Target, glutathione S-transferase omega: MSAASARSLGKGSAPPGPVPNGKIRLYSMRFCPYAQRILLVLQARGIGHEVININLKNKPEWFFTKSPLGLVPVLETSQGQLIYESNIICEYLDEAFPGKKLLPEDPYEKACQKMTLELFSKVPSLIISFVRGQNKEDCSGLKEELRKAFSKLDEALINKKTTFFGGNSISMIDYLIWPWFERLEPLELTECISHTPKLKLWMTATRKDPIVTTFFIDPKSYRSFFNLYLQNSIEACDYGL

Starting design, a 67-residue minibinder: GLTRAEKMALRFAKENGVSEQDAKVFVRLFKEAMAKKGIDPDKLSDEELKKAVDVEGEKFLIYNPWR

Computed backbone of the complex, before any changes:
């Protein structure tokens, strides 16, 4: 995606036209971990799509007609259907398009991936709480809760005896949770996996996946984005462009 | 003009570094949460209203960042 087409739309921008026939549209922001889930799935499934980045610090008024809460990601179909919630979007994409699926066909194995997602479920809020409380005197309690969550994930890998959470090939569960692990280094949270050897091996293996590598953003860029975003800078979402 | 409940919700958002656009979303979500519970927030005491805003506000802060 060129720098011109990657630049976010803000207040005063024209509403986009209809989604072209045969395509699907993602309303996104370049640094959003929830939107990254969808980008990973779209790429892994080879789904034709377009991306419109939204300036989350200067949202266009028309965007609220696509997302009443003003949130990304949102998926729009060529028929004008809107789907939100990143995990729901990912499951929709896997079901709605032909080809080899990222969720297993076996009902028990599919349920296992959903149970692993539940084990992960506190991680986003713990990281967010850590970030919002980073200037406070003591964040050790948040790190300890994060370590406990990572221990449960490590145990799942130990019991499964596979490289990835769904088997020896990367699959849906790995793409759903990877965006948060990508952000550990720029947030100085990698110490929280020091006690979880299988999860560390999983991180190394997942980082090498070509789909993950395609959307990987370096820690310096995350730090710059984060600092600008917390200051409510309208330039944050376009950092580096 | 803004009601007492709306003013308190906006103050919460401002004190927590929420952008102006997102603060308007929070005010709407707060009012919807109170209506769902059958509560008129402007009939709450100041102490009760602050507690209600704090509960809903912390949910909003955890849900909304980076998206």

The site combined target loops and helices. In the starting design, binder helix 2 lay along the loops carrying target K59, P68 and L69, while binder helix 3 met target L71, E85, S125 and R132. The binder's C-terminal loop reached into a largely hydrophobic pocket lined by target P33, V131, F225, F226 and Y229. All structures and binding effects described here were computed, not measured. Each mutant was made from, and compared with, the best design up to that point, called the parent.

W66M was predicted to boost binding. In the binder's C-terminal loop, W66 had rested against target P33, I127, V131, F225, F226 and Y229. Methionine gave up I127 and V131 but kept the others, and its backbone formed a hydrogen bond to target Y229. A flexible hydrophobic side chain may have let the loop settle differently while still occupying the pocket. This mutant became the parent.

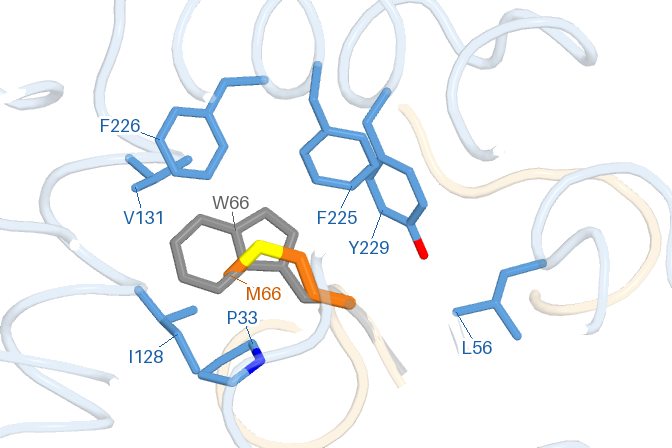
W66M beside target P33, V131, F225, F226 and Y229, with the old side chain in gray, the new one in orange and target residues in blue. Each close-up shows one of several predicted models, with close polar atoms joined by dashes; the text follows the consensus of the predictions, so the two can differ.

Q21R was predicted to diminish binding sharply. On binder helix 2, Q21 had touched target K11, N58 and K59 and hydrogen-bonded to the K59 backbone. The mutant could not be placed reliably on the target, so its contacts were unknown. A long, charged side chain probably suited this spot less well than a neutral amide.

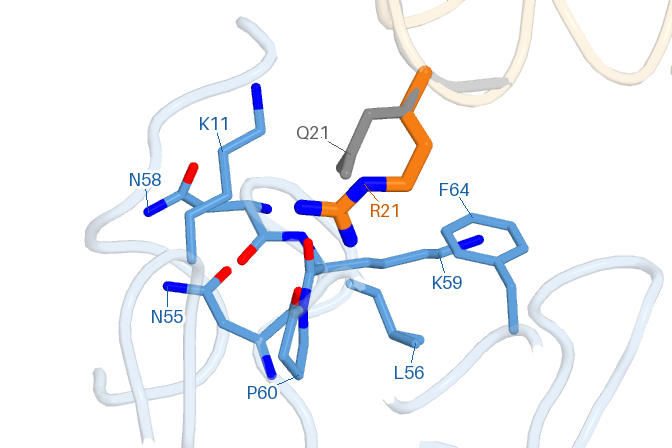
Q21R laid onto the parent's pose, near target K11, N58, K59 and F64.

With I62Y, predicted binding diminished greatly. I62, on binder helix 3, had sat against target S125 and S129. Tyrosine retained only S129, and the neighboring binder Y63 lost its hydrogen bond to target E85. The ring may have been too bulky for this close approach between helices, disturbing the residue next door.

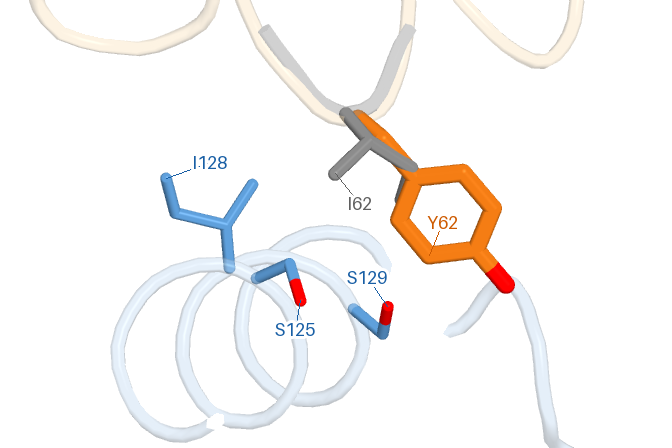
I62Y with target S125, I128 and S129.

Q21K+R28K was also expected to diminish binding by a wide margin. In the parent, both helix 2 residues hydrogen-bonded to the target's backbone, Q21 at K59 and R28 at P68. No dependable pose emerged for the mutant. Lysine reproduces neither glutamine's amide nor the geometry of arginine's guanidinium group, so either mutation could have been responsible.

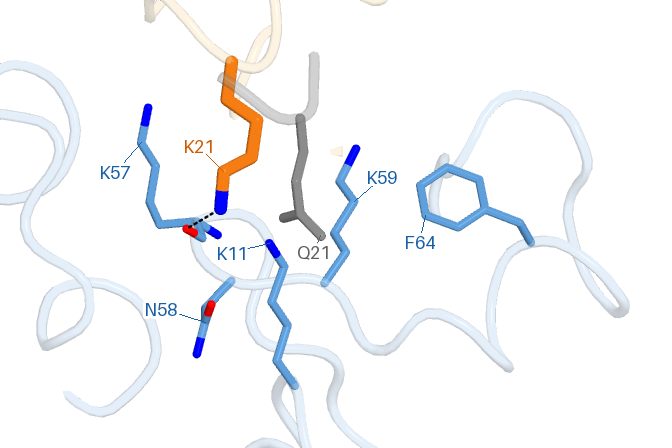
Q21K with target K11, N58, K59 and F64.

V25L diminished predicted binding. Binder V25 had nestled against target L69 from helix 2, whereas leucine, although larger, only grazed it. Binder S19 gained contact and a backbone hydrogen bond with target N232, but binder Q21 lost target K11 and N58. These changes suggested that the longer side chain altered how the helix was seated.

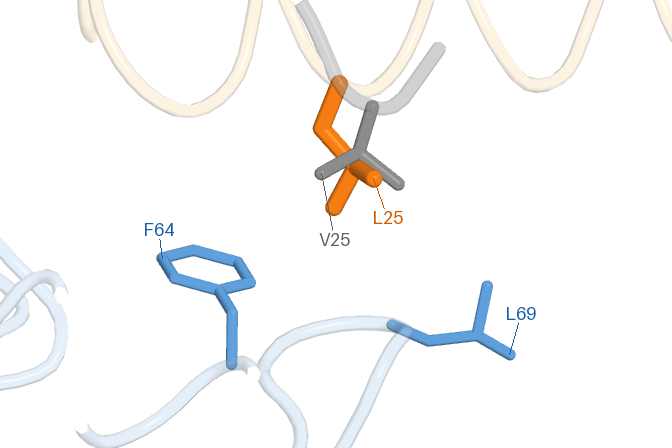
V25L next to target F64 and L69.

For L29W+R67I, the prediction was diminished binding. On binder helix 2, tryptophan touched target L69 as leucine had, and binder V25 picked up target F64. At the binder's C terminus, R67 had lain against target Y34 and V72, while isoleucine met target P33 and I128 instead. That relocation was a plausible cost, but its effect could not be separated from the added bulk at position 29.

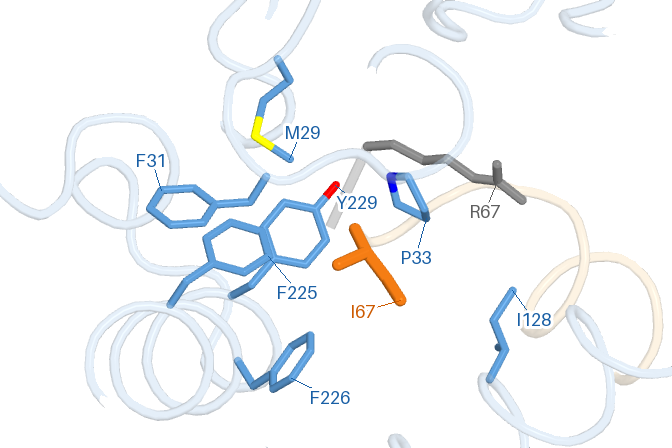
R67I, with the parent laid onto the mutant's pose, near target P33, I128, F225 and Y229.

R28V+L29I was computed to diminish binding. Isoleucine preserved the contact between binder position 29 and target L69. Valine at 28, however, had no side-chain donor to replace arginine's hydrogen bond to the target P68 backbone, and it made no consistent contact. The missing bond seemed the likelier cause, although the mutations were tested together.

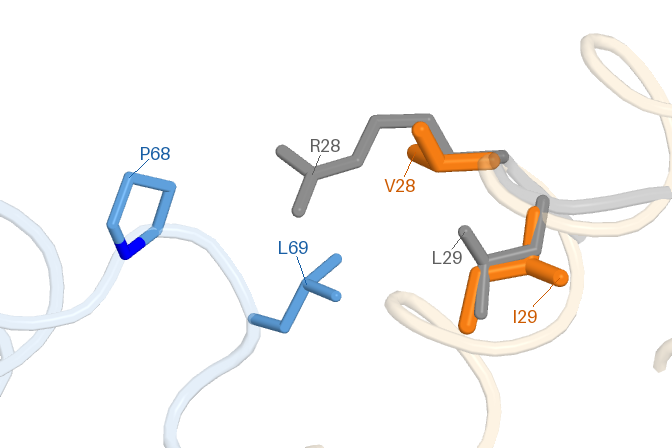
R28V+L29I with target P68 and L69.

R28Y on its own diminished modelled binding. Tyrosine leaned on target L69 in place of bonding to the backbone of target P68. An extra hydrophobic contact apparently did not compensate for that directional polar link, which supported the same reading of the previous mutant.

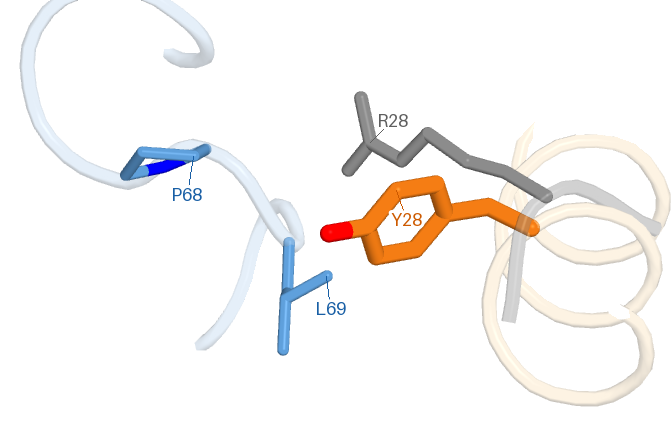
R28Y beside target P68 and L69.

N16D+Y63M was predicted to diminish binding severely. The backbone of N16, on binder helix 1, had hydrogen-bonded to target R132, while Y63 on helix 3 had covered target L71 and hydrogen-bonded to target E85. The mutant's placement was too uncertain to interpret. Methionine lacks the hydroxyl needed for the E85 bond, and aspartate adds a negative charge, but neither effect was isolated.

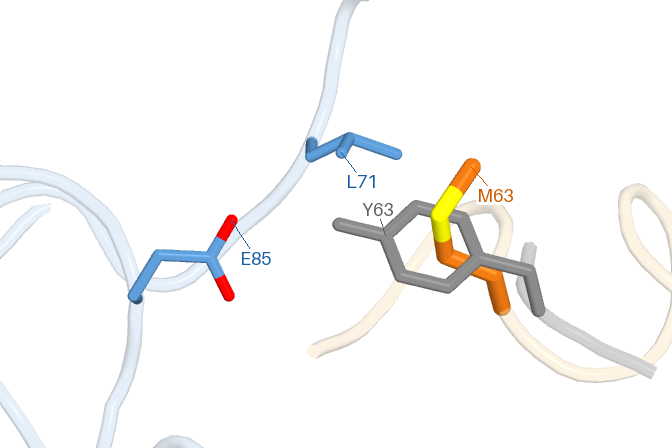
Y63M with target L71 and E85.

Predicted binding was greatly diminished by L61W. On binder helix 3, L61 had rested on target R132, whose side chain offers an aliphatic stretch as well as a charge. The mutant had no trustworthy pose, so crowding by the large indole ring remained only a possible explanation.

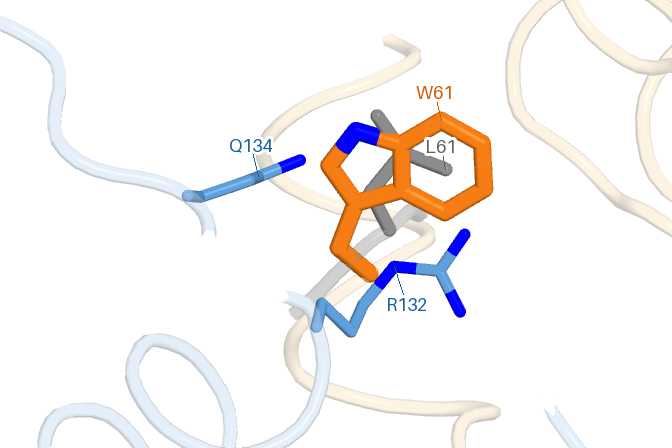
L61W near target R132 and Q134.

D22L strongly diminished computed binding. D22 on binder helix 2 had formed a salt bridge with target K59, and the leucine mutant could not be positioned with confidence. Leucine offers lysine no countercharge, which suggested that this ion pair helped hold the helix against the target loop.

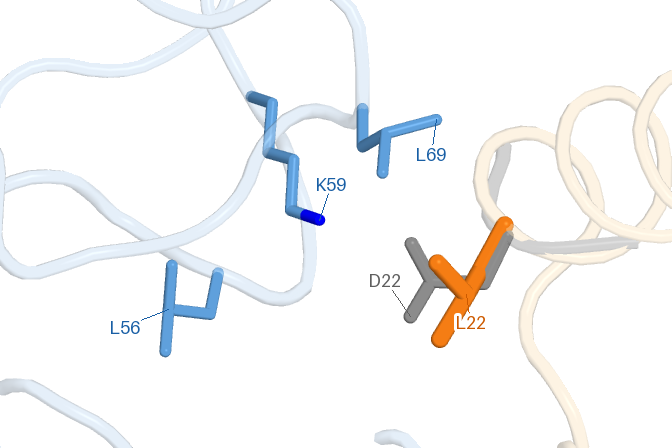
D22L laid onto the parent's pose, with target L56, K59 and L69.

V25Y+L61Q was expected to diminish binding markedly. Tyrosine reached beyond valine's partner, target L69, to touch target F64 and P68 and hydrogen-bond to the P68 backbone. Binder position 61 left target R132 for L71, and the whole pose shifted. Binder S19, Y63 and N64 gained interactions with target N232, R132 and Y34, respectively. Meanwhile binder R28 lost its bond to target P68, binder Q21 lost target K11, and binder I62 lost target S125. The new contacts apparently did not make up for the arrangement they displaced, whichever mutation drove the shift.

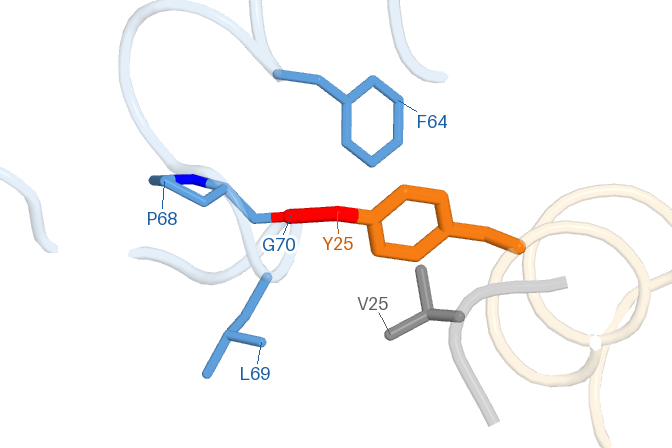
V25Y with target F64, P68, L69 and G70.

With Q21D, modelled binding diminished steeply. No reliable pose showed what became of glutamine's contacts with target K11, N58 and K59. An acid might have looked attractive near lysines, but aspartate is shorter than glutamine and lacks its side-chain hydrogen-bond donor. Since both charges had now fared poorly here, simple repulsion could not be the whole explanation.

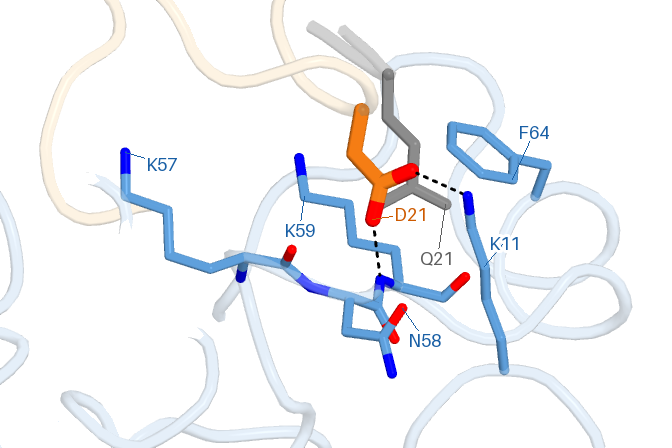
Q21D near target K11, K57, N58 and K59.

Q21W was likewise predicted to diminish binding heavily. It removed the amide that had bonded to the target K59 backbone, and the resulting complex was again poorly defined. Tryptophan is uncharged, so its bulk, the lost bond or both may have been responsible.

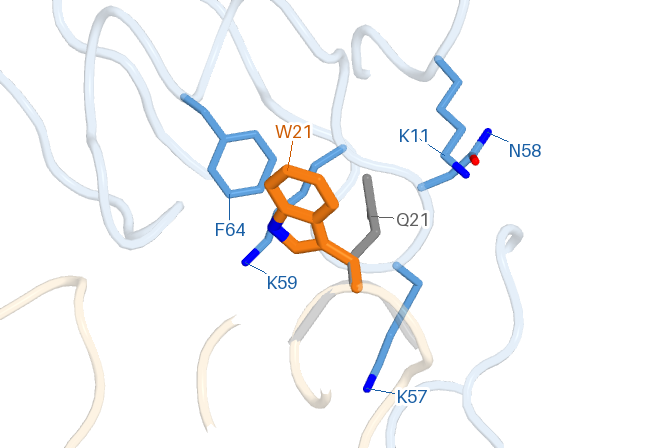
Q21W laid onto the parent's pose, beside target K11, N58, K59 and F64.

P65M gave a large boost in predicted binding. In the binder's C-terminal loop, proline had touched only target I128, whereas methionine also reached target R132, Y229 and L230. Elsewhere, binder E58 gained a salt bridge with target R132, binder I62 met target I128, and binder Q21 traded target N58 for F64. The backbone hydrogen bonds from binder N16 and G17 to target R132 and N232, respectively, disappeared. The longer side chain probably covered hydrophobic surface that proline could not reach, and releasing proline's backbone constraint may also have helped. This mutant, carrying P65M+W66M, became the parent.

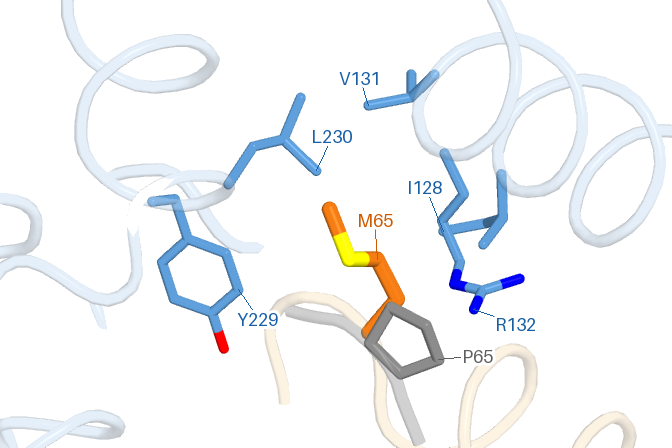
P65M with target I128, R132, Y229 and L230.

Q21L+M66W was predicted to boost binding further. In the new parent, binder Q21 had hydrogen-bonded to target E61 and touched target F64, a different setting from the one in which the earlier mutations at 21 were made. Leucine lay against both residues. The restored tryptophan at binder position 66 kept target P33, F225, F226 and Y229 and added I128 and V131, although the backbone hydrogen bond to Y229 was lost, as was binder M65's contact with target R132. Better hydrophobic packing at either position could have explained the gain. Methionine had been preferred at 66 when binder P65 was present, so tryptophan could not be called the better choice in general. Both mutations were carried forward.

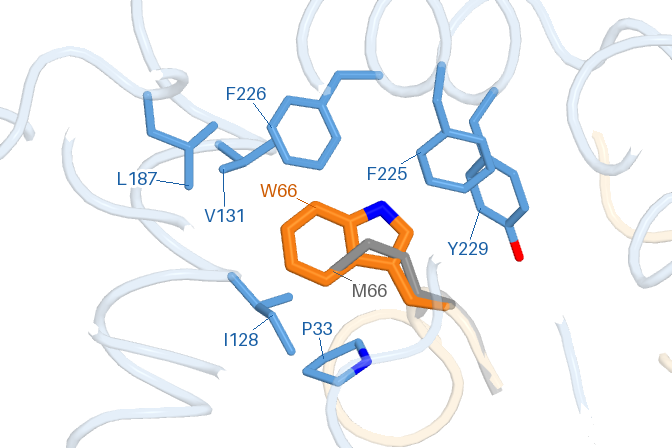
M66W among target P33, I128, V131, F225, F226 and Y229.

I62V left predicted binding essentially unchanged. Valine touched target S125 and I128 just as isoleucine had, suggesting that a compact, branched hydrophobic side chain was sufficient at this point on binder helix 3. The parent kept I62.

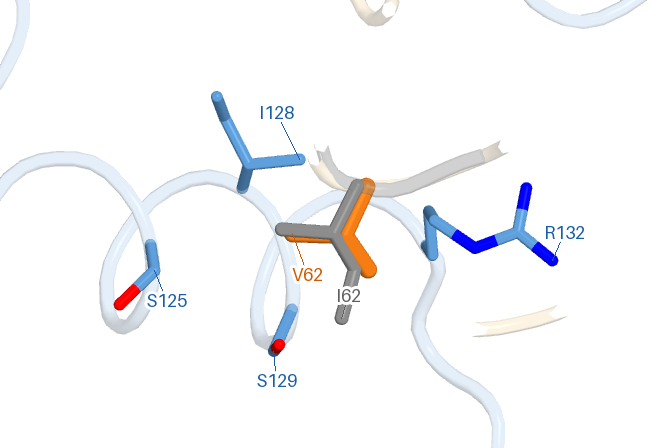
I62V with target S125, I128, S129 and R132.

G17M made no appreciable difference to computed binding. G17, in the loop after binder helix 1, had only brushed target N232, and methionine made fuller contact with it. Setting a hydrophobic side chain against a polar loop residue presumably offered little benefit. The mutation was not retained.

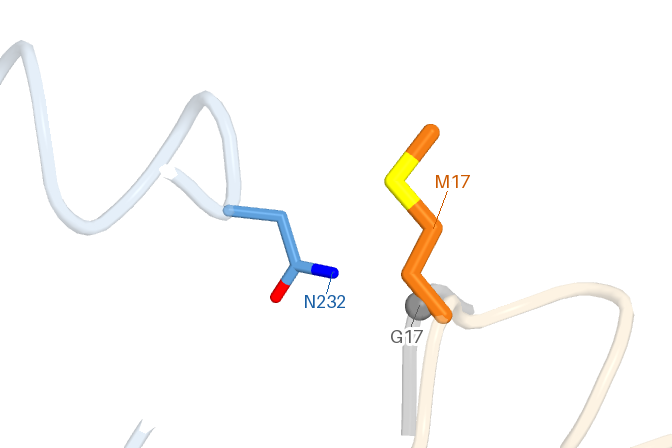
G17M beside target N232.

The best design overall was the Q21L+M66W mutant. Because position 66 had returned to tryptophan, it differed from the start only by Q21L+P65M. Its interface was modelled with confidence, and it was predicted to bind far better than the starting design.

Final design: GLTRAEKMALRFAKENGVSELDAKVFVRLFKEAMAKKGIDPDKLSDEELKKAVDVEGEKFLIYNMWR

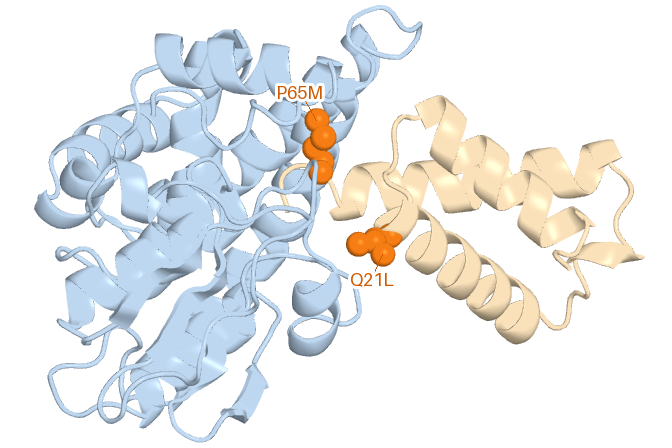
The final complex, with the target in pale blue, the binder in pale orange and the side chains changed by Q21L+P65M as orange spheres.

The predictions favored a binder that filled the target's hydrophobic pocket with its C-terminal loop. Methionine at binder position 65, against target I128, Y229 and L230, gave the clearest gain. Position 66 suited a sizeable hydrophobic residue, methionine or tryptophan, against target P33, F225, F226 and Y229. On binder helix 3, the preferred pattern was E58 and L61 at target R132, isoleucine or valine at 62, and Y63 spanning target L71 and E85. Binder R67 stayed against target Y34 and V72, although it and Y63 were changed only in double mutants, and E58 was never varied.

On binder helix 2, the predictions favored modest aliphatic side chains along target F64 and L69, namely V25, L29 and, alongside M65 and W66, L21. These were accompanied by polar anchors, an acid at binder 22 for target K59 and arginine at binder 28 for the target P68 backbone. The predictions argued against removing those anchors, placing a charge at binder 21, enlarging binder V25, or introducing bulky aromatics at binder 21, 61 or 62.